Replacements in an antibody Fv designed against a CBS domain-containing protein

The target was a CBS domain-containing protein from the Terrabacteria group, possibly a single domain of it: MSPRAAWRLESLGFTQVFDYTAGKADWFAFGLPAEGKLAELPRAGEAARRDVPTCRLTERVGDVRTRVEAAGWDTCLVVNEEGVVLGRLRAEALGADAAALVETIMEPGPTTIRPNTLLEAITTRMQARKVDSVVVSTSDGRLVGVLFRSDAARRLADVQGASEGGV

The starting design was an antibody Fv: VH: EVQLVQSGAEVKKPGESLKISCKGSGYTSTIGFIGWVRQMPGKGLEWMGIILLLDSVTRYSPSFQGQVTISADKSITTAYLQWSSLKASDTAMYYCARRGRRGGEVELHWGQGTLVTVSS VL: DIVMTQTPLSSPVTLGQPASISCRSSQSLDVPGIPPSLYWLQQRPGQPPRLLIYEAFIRASGVPDRFSGSGAGTDFTLKISRVEAEDVGVYYCMQKSEATWTFGGGTKVEIK

In silico complex, binder last:
């Protein structure tokens, strides 16, 4: 197996994550004027990163951490064949023995939020609880992405800046 | 706090061997790539290759494949760059670098550099 | 392999005035659902490089807000809104594709 192939990040689907990256040109996600657009308040799904690495219960940590590092992450989500979130591997777990099975070292059952969660509400909760990231999933537990507090704050600042435009 | 500390400057003659080091600290010792970058005098940055410390998985730039050896000692979180036979054209500054993520923020940490001078 | 081309090679700037540095990739860096893996680095005289901007737009921690990045596809720009004496140095763009790094040729910023 070539080292290049071992470092590939597998796609999670068709979610439009880059449209919610801070400063990106999907201006249709900004529109929060006080009158007629309250239904367009930014949501967690819009700001969630979809490039989070994933792995399966039966994988070995050595293979998983190579893939995680190549993707530029320090964490990995454990999913089943249907994409349902089963667990999380944090940086500490990814440093375990290369032969360790994901199932034996993962943090099972991470808390998830829905994509339609209001971004400001979840950002406030993350700050209060000193949480840097939260997993975003569908109602049936399928992975959508990971919301970082820093990305959420940046997105909210962009929206506020647009509504205050033209200083 | 992530730090990359490189071995000291080297003065060598053509044909001599050399192994320089890059020791990481302040990051989990088991994950992350260490990349090697050459900067010839007055020139820009050139990627030479990378190594994953924990598993010694390496990848070389085509321009440097077969020209240098990248290796690691994971027990002391150290990556190495090695020449079997130096040339005058190997005179350059050599940096190691590591990309990481902290709390959603991307970080890119650089060693202080190792100046290698190869002259007769 | 992706080639990164920077212009200008040298940018002498009056203190307090803006500077603009361009980086063009030989292939689009657009990947659906993924931010562009484009970085801007600063190398002050006698120092190692330092990260300024990642994902084309996002300032790294501790980088002053006079630095900003923009662009998409093959064309990216670093702007310094008001050049200060400490901004003297060489600026590089860099892209990362999987485990491969590619640097632009560099742009020297200096006070005239």
């Amino acid at each position: 197996m070539s080292p290049r192939a071992a470092w590939r990040l597998e796609s999670l689907g068709f979610t439009q994550v880059f449209d919610y990256t801070a400063g990106k040109a999907d201006w249709f996600a900004f529109g929060l004027p006080a009158e007629g657009k309250l239904a367009e308040l930014p949501r967690a799904g819009e700001a969630a990163r979809r490039d989070v690495p994933t792995c399966r219960l039966t994988e070995r940590v050595g293979d998983v951490r190579t893939r995680v590092e190549a993707a530029g992450w320090d964490t990995c989500l454990v999913v089943n064949e249907e994409g349902v979130v089963l667990g999380r591997l944090r940086a500490e777990a990814l440093g375990a023995d290369a032969a360790a099975l994901v199932e034996t070292i993962m943090e099972p059952g991470p808390t998830t939020i829905r994509p339609n969660t209001l971004l400001e509400a979840i950002t406030t909760r993350m700050q209060a609880r000193k949480v840097d990231s939260v997993v975003v999933s569908t109602s049936d537990g399928r992975l959508v992405g990971v919301l970082f507090r820093s990305d959420a704050a940046r997105r909210l600042a962009d929206v506020q800046g647009a509504s205050e435009g033209g200083v | 706090e992530v730090q990359l500390v490189q071995s000291g400057a080297e003065v060598k003659k053509p044909g001599e061997s050399l192994k320089i080091s890059c020791k990481g600290s302040g990051y989990t010792s088991t994950i992350g790539f260490i990349g090697w970058v050459r900067q010839m005098p007055g020139k820009g940055l050139e990627w030479m290759g990378i190594i994953l410390l924990l598993d010694s998985v390496t990848r070389y730039s085509p321009s440097f494949q077969g020209q240098v050896t990248i290796s690691a000692d994971k027990s002391i979180t150290t990556a190495y760059l090695q020449w079997s036979s130096l040339k005058a054209s190997d005179t350059a500054m050599y940096y190691c670098a590591r990309r990481g993520r902290r709390g959603g923020e991307v970080e890119l940490h650089w060693g202080q550099g190792t100046l290698v001078t190869v002259s007769s | 392999d992706i080639v990164m081309t920077q212009t200008p090679l040298s940018s002498p700037v009056t203190l307090g005035q803006p500077a603009s540095i361009s980086c063009r990739s030989s292939q689009s860096l657009d990947v659906p659902g993924i931010p562009p893996s484009l970085y801007w680095l600063q190398q002050r005289p006698g120092q190692p490089p330092r990260l300024l901007i990642y994902e084309a737009f996002i300032r790294a921690s501790g980088v002053p807000d006079r630095f900003s990045g923009s662009g998409a596809g093959t064309d990216f720009t670093l702007k310094i809104s008001r050049v200060e004496a400490e901004d003297v140095g060489v600026y590089y763009c860099m892209q990362k594709s999987e485990a491969t790094w590619t640097f632009g040729g560099g742009t020297k910023v200096e006070i005239k």

The site comprised a helical stretch of the target carrying Arg65, Thr66, Glu69 and Ala70, the following loop from Gly72 to Asp74, and the helical residues Ala91 and Leu94. It extended to a loop carrying Arg49, Arg50 and Asp51, and to a helix carrying Ser150 and Arg154. Binder residues are marked VH or VL and numbered sequentially along each chain, not by an antibody numbering scheme. All structures and effects on binding were computed, and should be read as plausible estimates rather than measurements.

The mutant containing VH Leu54 to Tyr and VH Arg99 to Asp was predicted to bind the target far more loosely than the starting design. VH Leu54, in CDR-H2, had rested against target Arg65, and VH Arg99, in CDR-H3, against target Gly72. The mutant could not be placed reliably on the target, so its contacts were unknown. Either the bulkier ring or the short acidic side chain could have been responsible, and neither was kept.

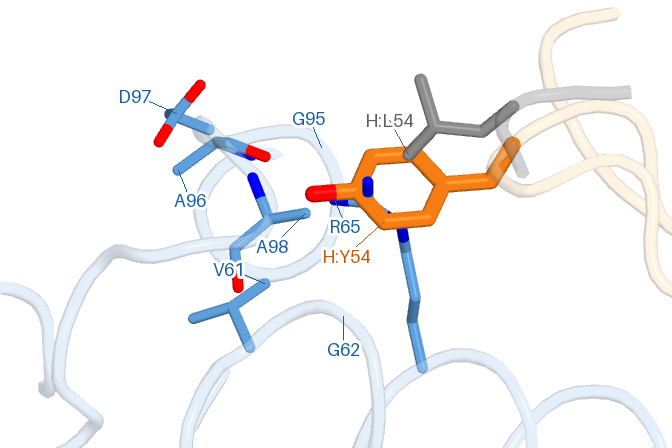
VH Leu54 to Tyr, laid onto the earlier design's pose, with the old side chain in gray, the new one in orange and target residues including Val61, Gly62 and Arg65 in blue. Here and below, any dashes link polar atoms that lie close in one sampled model; some don't hold up in repeat predictions, and the text doesn't count them.

The predicted affinity of the VL Pro32 to Ser mutant was roughly maintained. Neither residue made a persistent target contact from this CDR-L1 position, which may explain why exchanging a rigid ring for a small polar side chain mattered little. The starting design remained the current lead.

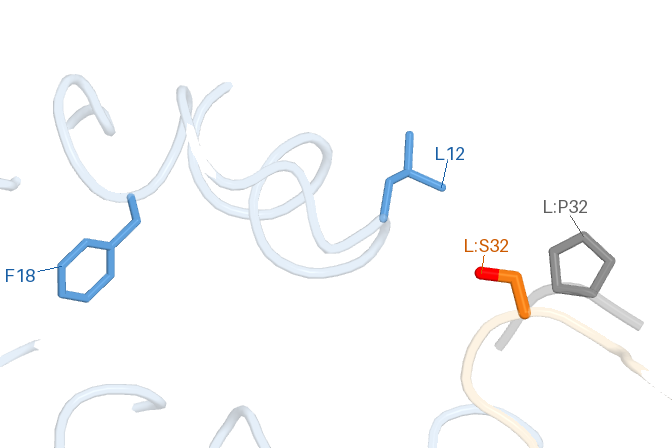
VL Pro32 to Ser, shown with target Leu12 and Phe18.

With the current lead as the baseline, VH Leu52 to Val sharply lowered the computed affinity. The CDR-H2 leucine had lain against target Glu69, whereas the mutant had no dependable binding pose and was dropped. Valine is also hydrophobic, but it is shorter and branches closer to the backbone, so reach and shape probably mattered here.

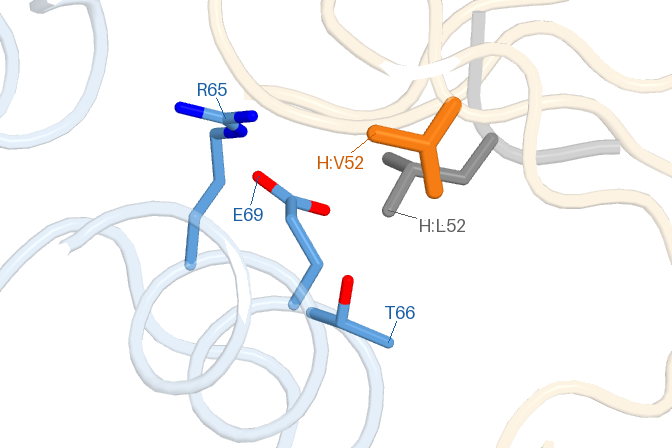
VH Leu52 to Val, shown with target Arg65, Thr66 and Glu69.

As a variant of the current lead, VH Glu105 to Tyr was predicted to be a much weaker binder. The CDR-H3 glutamate had contacted target Ser150 and formed a salt bridge with target Arg154. No reliable complex emerged with tyrosine, which plausibly removed the charge pairing while adding a ring that was hard to accommodate. The glutamate was retained.

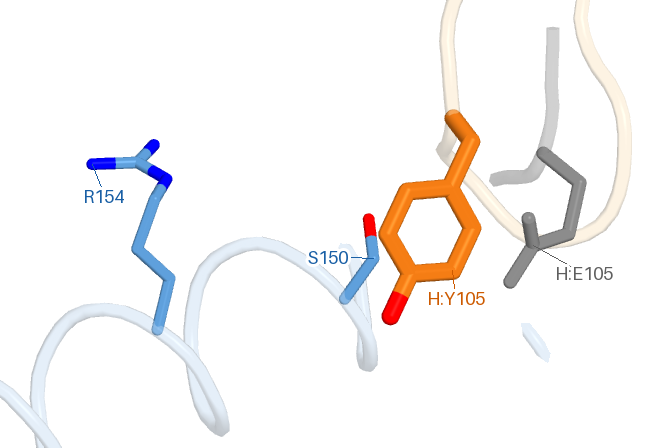
VH Glu105 to Tyr, shown with target Ser150 and Arg154.

Modelled affinity following VH Val57 to Trp and VL Glu98 to Gln turned out far lower, and both were discarded. VH Val57 had made no lasting target contact, and VL Glu98, in CDR-L3, had only grazed target Ala70. These sparse contacts did not explain so large a loss, and the mutant's own pose was uncertain.

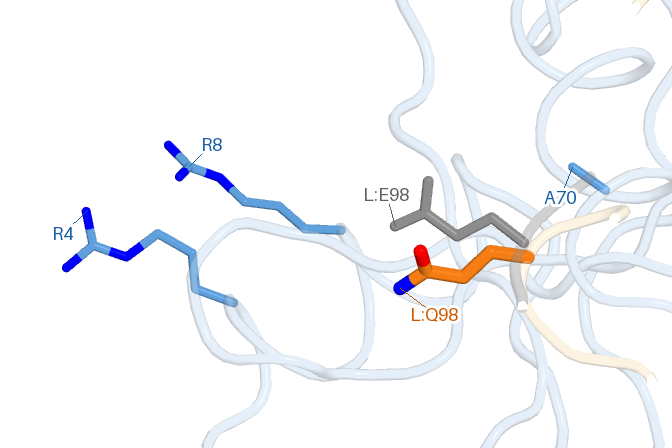
VL Glu98 to Gln, shown with target Arg4, Arg8 and Ala70.

The sequence containing VH Gly103 to Leu and VH Glu105 to Tyr was expected to bind much more loosely than the current lead. VH Gly103 had brushed target Asp132, Phe148 and Ser150, while VH Glu105 had paired with target Arg154. The mutant had no well-defined pose and was set aside. Because the tyrosine alone had already caused a large loss, the result showed only that the leucine did not rescue it.

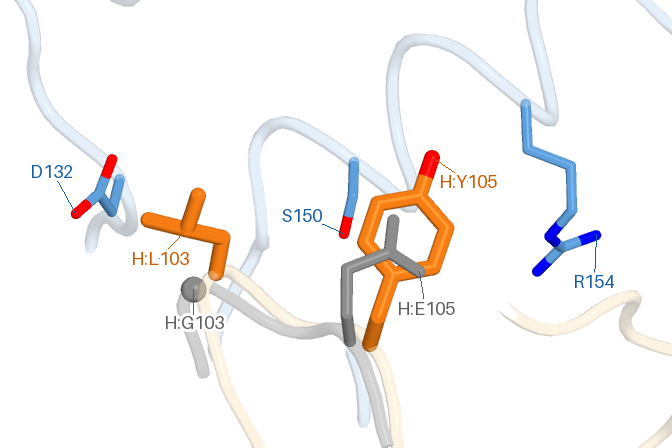
VH Gly103 to Leu and VH Glu105 to Tyr, shown with target Asp132, Ser150 and Arg154.

For the mutant combining VH Leu54 to Tyr with VL Glu55 to Gln, predicted affinity decreased greatly. In the current lead, VH Leu54 lay against target Arg65, and VL Glu55, in CDR-L2, formed a salt bridge with target Arg49. Glutamine preserves the size of glutamate but lacks the charge needed for that bridge. However, the mutant could not be positioned with confidence, and the tyrosine had now appeared in two unfavorable pairs, so either replacement might have been at fault. Neither was carried forward.

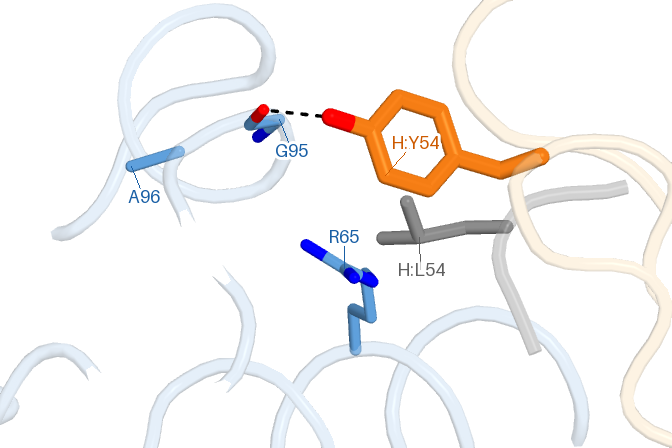
VH Leu54 to Tyr, shown with target Arg65, Gly95 and Ala96.

Relative to the current lead, VL Ile34 to Val together with VL Thr100 to Val raised the computed affinity. VL Val34, in CDR-L1, sat against target Asp51 just as the slightly larger isoleucine had. At VL position 100, in CDR-L3, a methyl group took the place of a hydroxyl, but neither residue engaged the target consistently. The contacts therefore left the gain unexplained. This mutant became the current lead, carrying both valines forward.

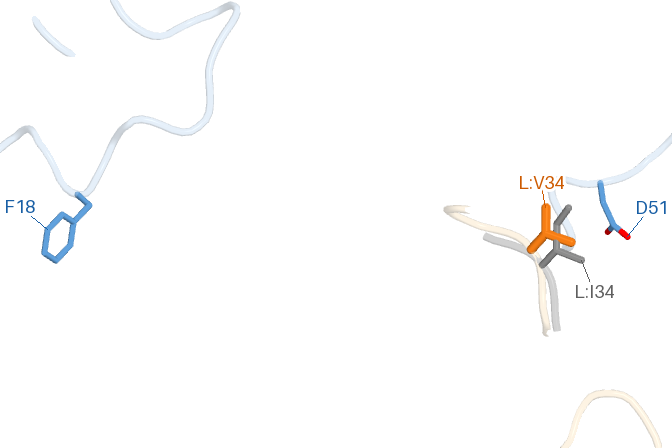
VL Ile34 to Val, shown with target Phe18 and Asp51.

Made from this lead, the VH Leu52 to Ser mutant was a weaker binder in the prediction and was not kept. The leucine had packed against target Thr66 and Glu69, whereas serine held no stable contact. As with valine, the shorter side chain probably could not fill the space against the helix. The drop was less severe than with valine, although the two were compared with different leads.

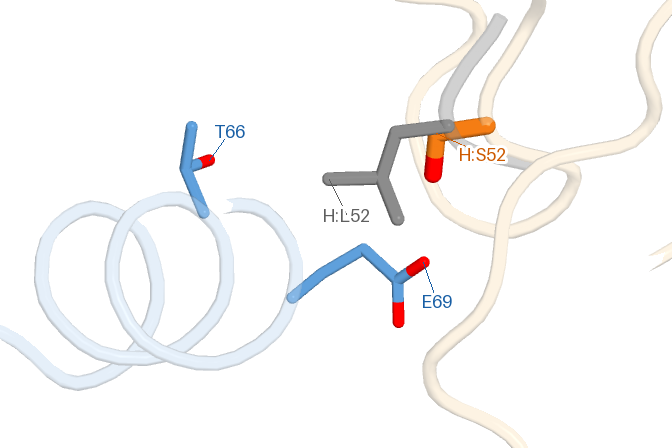
VH Leu52 to Ser, shown with target Thr66 and Glu69.

Predicted affinity after VH Gly32 to Arg and VL Ile58 to Tyr proved far lower. VH Gly32, in CDR-H1, had hydrogen-bonded to target Glu69 through its backbone, and VL Ile58, in CDR-L2, had leaned on target Arg154. Both replacements added bulk where the binder already met the target, so crowding was a possible cause, but there was no trustworthy pose in which to check it. The current lead was unchanged.

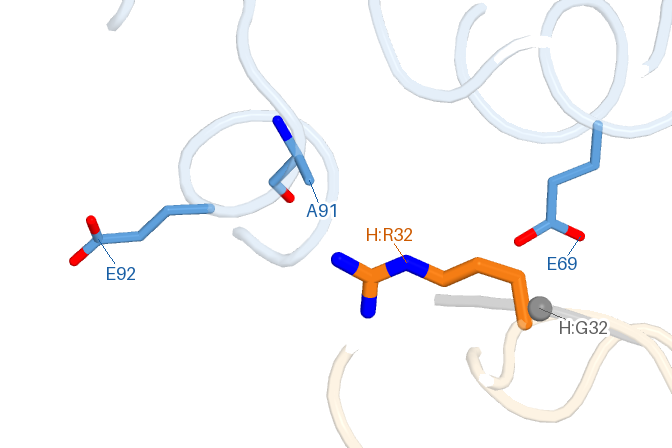
VH Gly32 to Arg, laid onto the earlier design's pose, with target Glu69, Ala91 and Glu92.

The mutant containing VH Ile31 to Arg and VH Phe33 to His was modelled as binding far more loosely. In CDR-H1, VH Ile31 had nestled against target Glu69 and Leu94, while VH Phe33 had made only glancing contact with that glutamate. No convincing complex was obtained, and the pair was rejected. A charged group may have been poorly suited to the nonpolar surface of target Leu94, even with an acid nearby, although the histidine could also have contributed.

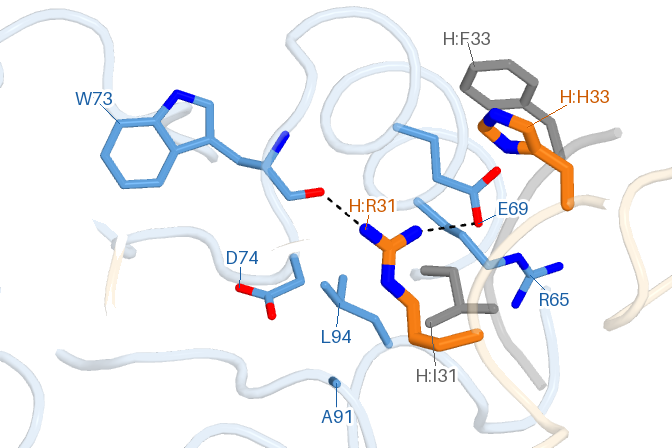
VH Ile31 to Arg and VH Phe33 to His, shown with target residues including Glu69, Asp74, Ala91 and Leu94.

The computed affinity of the VH Asp55 to Tyr mutant fell steeply. The CDR-H2 aspartate had formed a salt bridge with target Arg65, and with tyrosine the Fv had no reliable placement. As at VH position 105, a large neutral ring appeared to be a poor substitute for a carboxylate facing an arginine. The aspartate stayed.

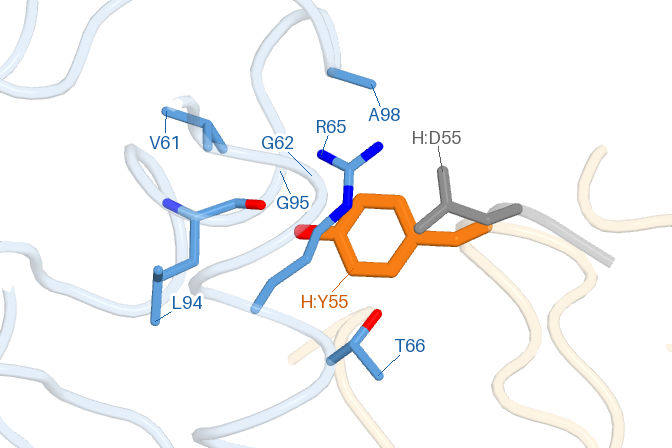
VH Asp55 to Tyr, laid onto the earlier design's pose, with target residues including Gly62, Arg65 and Thr66.

Against the current lead, VH Ile31 to Asp combined with VH Arg99 to Ser greatly lowered predicted affinity. The isoleucine had contacted target Glu69 and Leu94, and the arginine had hydrogen-bonded to the backbone of target Gly72. The mutant's binding mode was unresolved. Aspartate may have sacrificed nonpolar packing and been repelled by target Glu69, while serine may have been too short to reach the loop. These effects could not be separated, and neither replacement was kept.

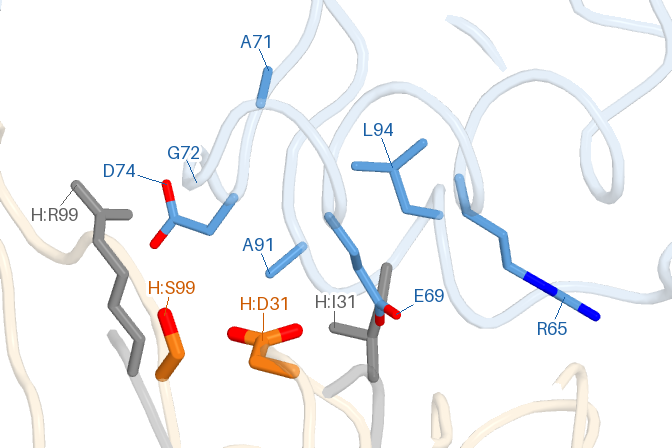
VH Ile31 to Asp and VH Arg99 to Ser, laid onto the earlier design's pose, with target residues including Glu69, Gly72 and Leu94.

As a variant of the current lead, VH Arg99 to Phe was predicted to be a stronger binder. The hydrogen bond to the backbone of target Gly72 gave way to packing against the same residue. Glycine leaves its backbone exposed, which can suit a flat aromatic ring. Size and packing thus seemed more useful here than positive charge, a reading compatible with the losses in the pairs containing aspartate or serine. Elsewhere, VH Ile31 gained contact with target Asp74, and VL Gly33 formed a backbone-to-backbone hydrogen bond with target Arg50. VH Asp55 also came close to target Glu69, a potentially repulsive pairing. The mutant became the current lead.

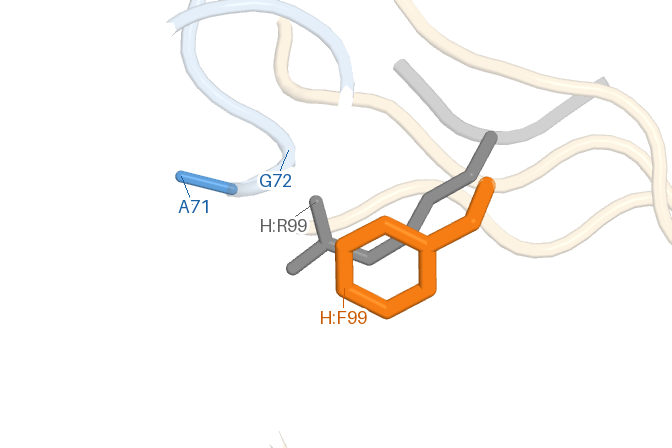
VH Arg99 to Phe, shown with target Ala71 and Gly72.

Modelled affinity following VH Ser29 to Met and VL Ala99 to Thr turned out higher. VH Ser29 had skimmed target Ala91, and the methionine made no persistent contact. In CDR-L3, the marginal contact of VL Ala99 with target Ala70 became firmer packing with the larger threonine. CDR-H2 contacts changed too: VH Leu52 exchanged target Thr66 for Ala70, the backbones of VH Leu53 and VH Leu54 gained hydrogen bonds to target Glu69, and VH Asp55 was no longer close to that like charge. A better fit along the helix was a plausible explanation, but neither replacement was tested alone. Both were kept.

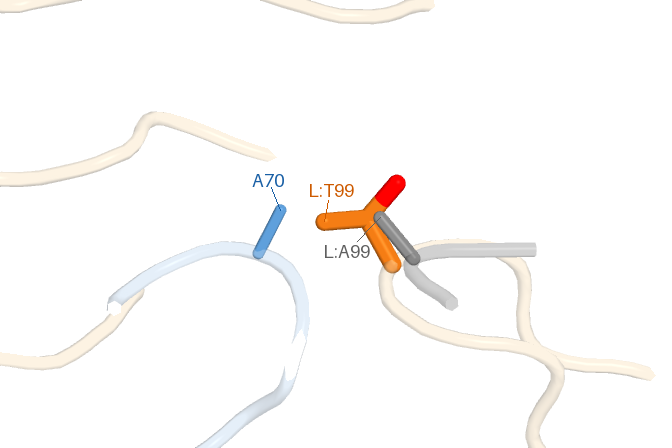
VL Ala99 to Thr, shown with target Ala70.

This mutant was the best design overall, with a confidently modelled interface and far stronger predicted binding than the start. It carried VH Ser29 to Met, VH Arg99 to Phe, VL Ile34 to Val, VL Ala99 to Thr and VL Thr100 to Val.

Its sequence was: VH: EVQLVQSGAEVKKPGESLKISCKGSGYTMTIGFIGWVRQMPGKGLEWMGIILLLDSVTRYSPSFQGQVTISADKSITTAYLQWSSLKASDTAMYYCARFGRRGGEVELHWGQGTLVTVSS VL: DIVMTQTPLSSPVTLGQPASISCRSSQSLDVPGVPPSLYWLQQRPGQPPRLLIYEAFIRASGVPDRFSGSGAGTDFTLKISRVEAEDVGVYYCMQKSETVWTFGGGTKVEIK

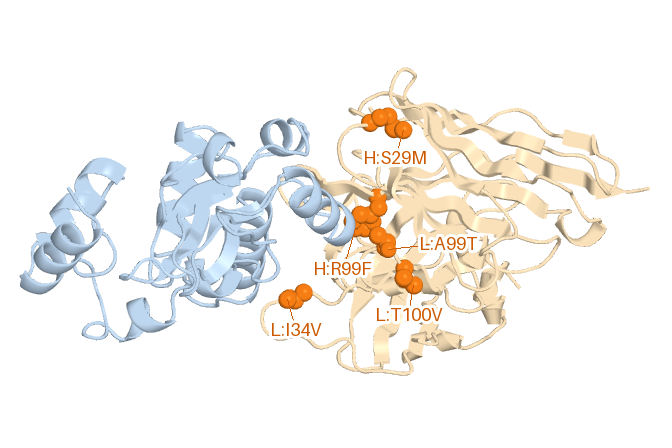
The whole final complex, with the target in pale blue, the binder in pale orange and the side chains that differ from the start as orange spheres.

Taken together, the predictions favored a binder that covered the target from Arg65 to Gly72 with well-fitted, largely nonpolar side chains and met target arginines with acids. Single replacements gave the clearest support for leucine at VH 52 against target Glu69 and Ala70, aspartate at VH 55 opposite target Arg65, and phenylalanine at VH 99 over target Gly72. Glutamate was also preferred to tyrosine at VH 105, although its salt bridge with target Arg154 was not among the final contacts.

Paired replacements gave less direct support for aliphatic residues at VH 31 against target Ala91 and Leu94, at VH 54 against target Arg65, at VL 34 against target Asp51 and at VL 58 against target Arg154. The same was true of VL Glu55 opposite target Arg49, and of VL Glu98 and VL Thr99 beside target Ala70. Hydrogen bonds from the CDR-H2 backbone to target Glu69, from VH Arg101 to the backbone of target Gly72, and between the backbones of VL Gly33 and target Arg50 completed the modelled interface. The predictions argued against shortening VH Leu52 or exchanging the acids at VH 55 and VH 105 for tyrosine and, more tentatively, against a charge at VH 31, added bulk at VH 32, VH 54 or VL 58, and a short polar side chain at VH 99.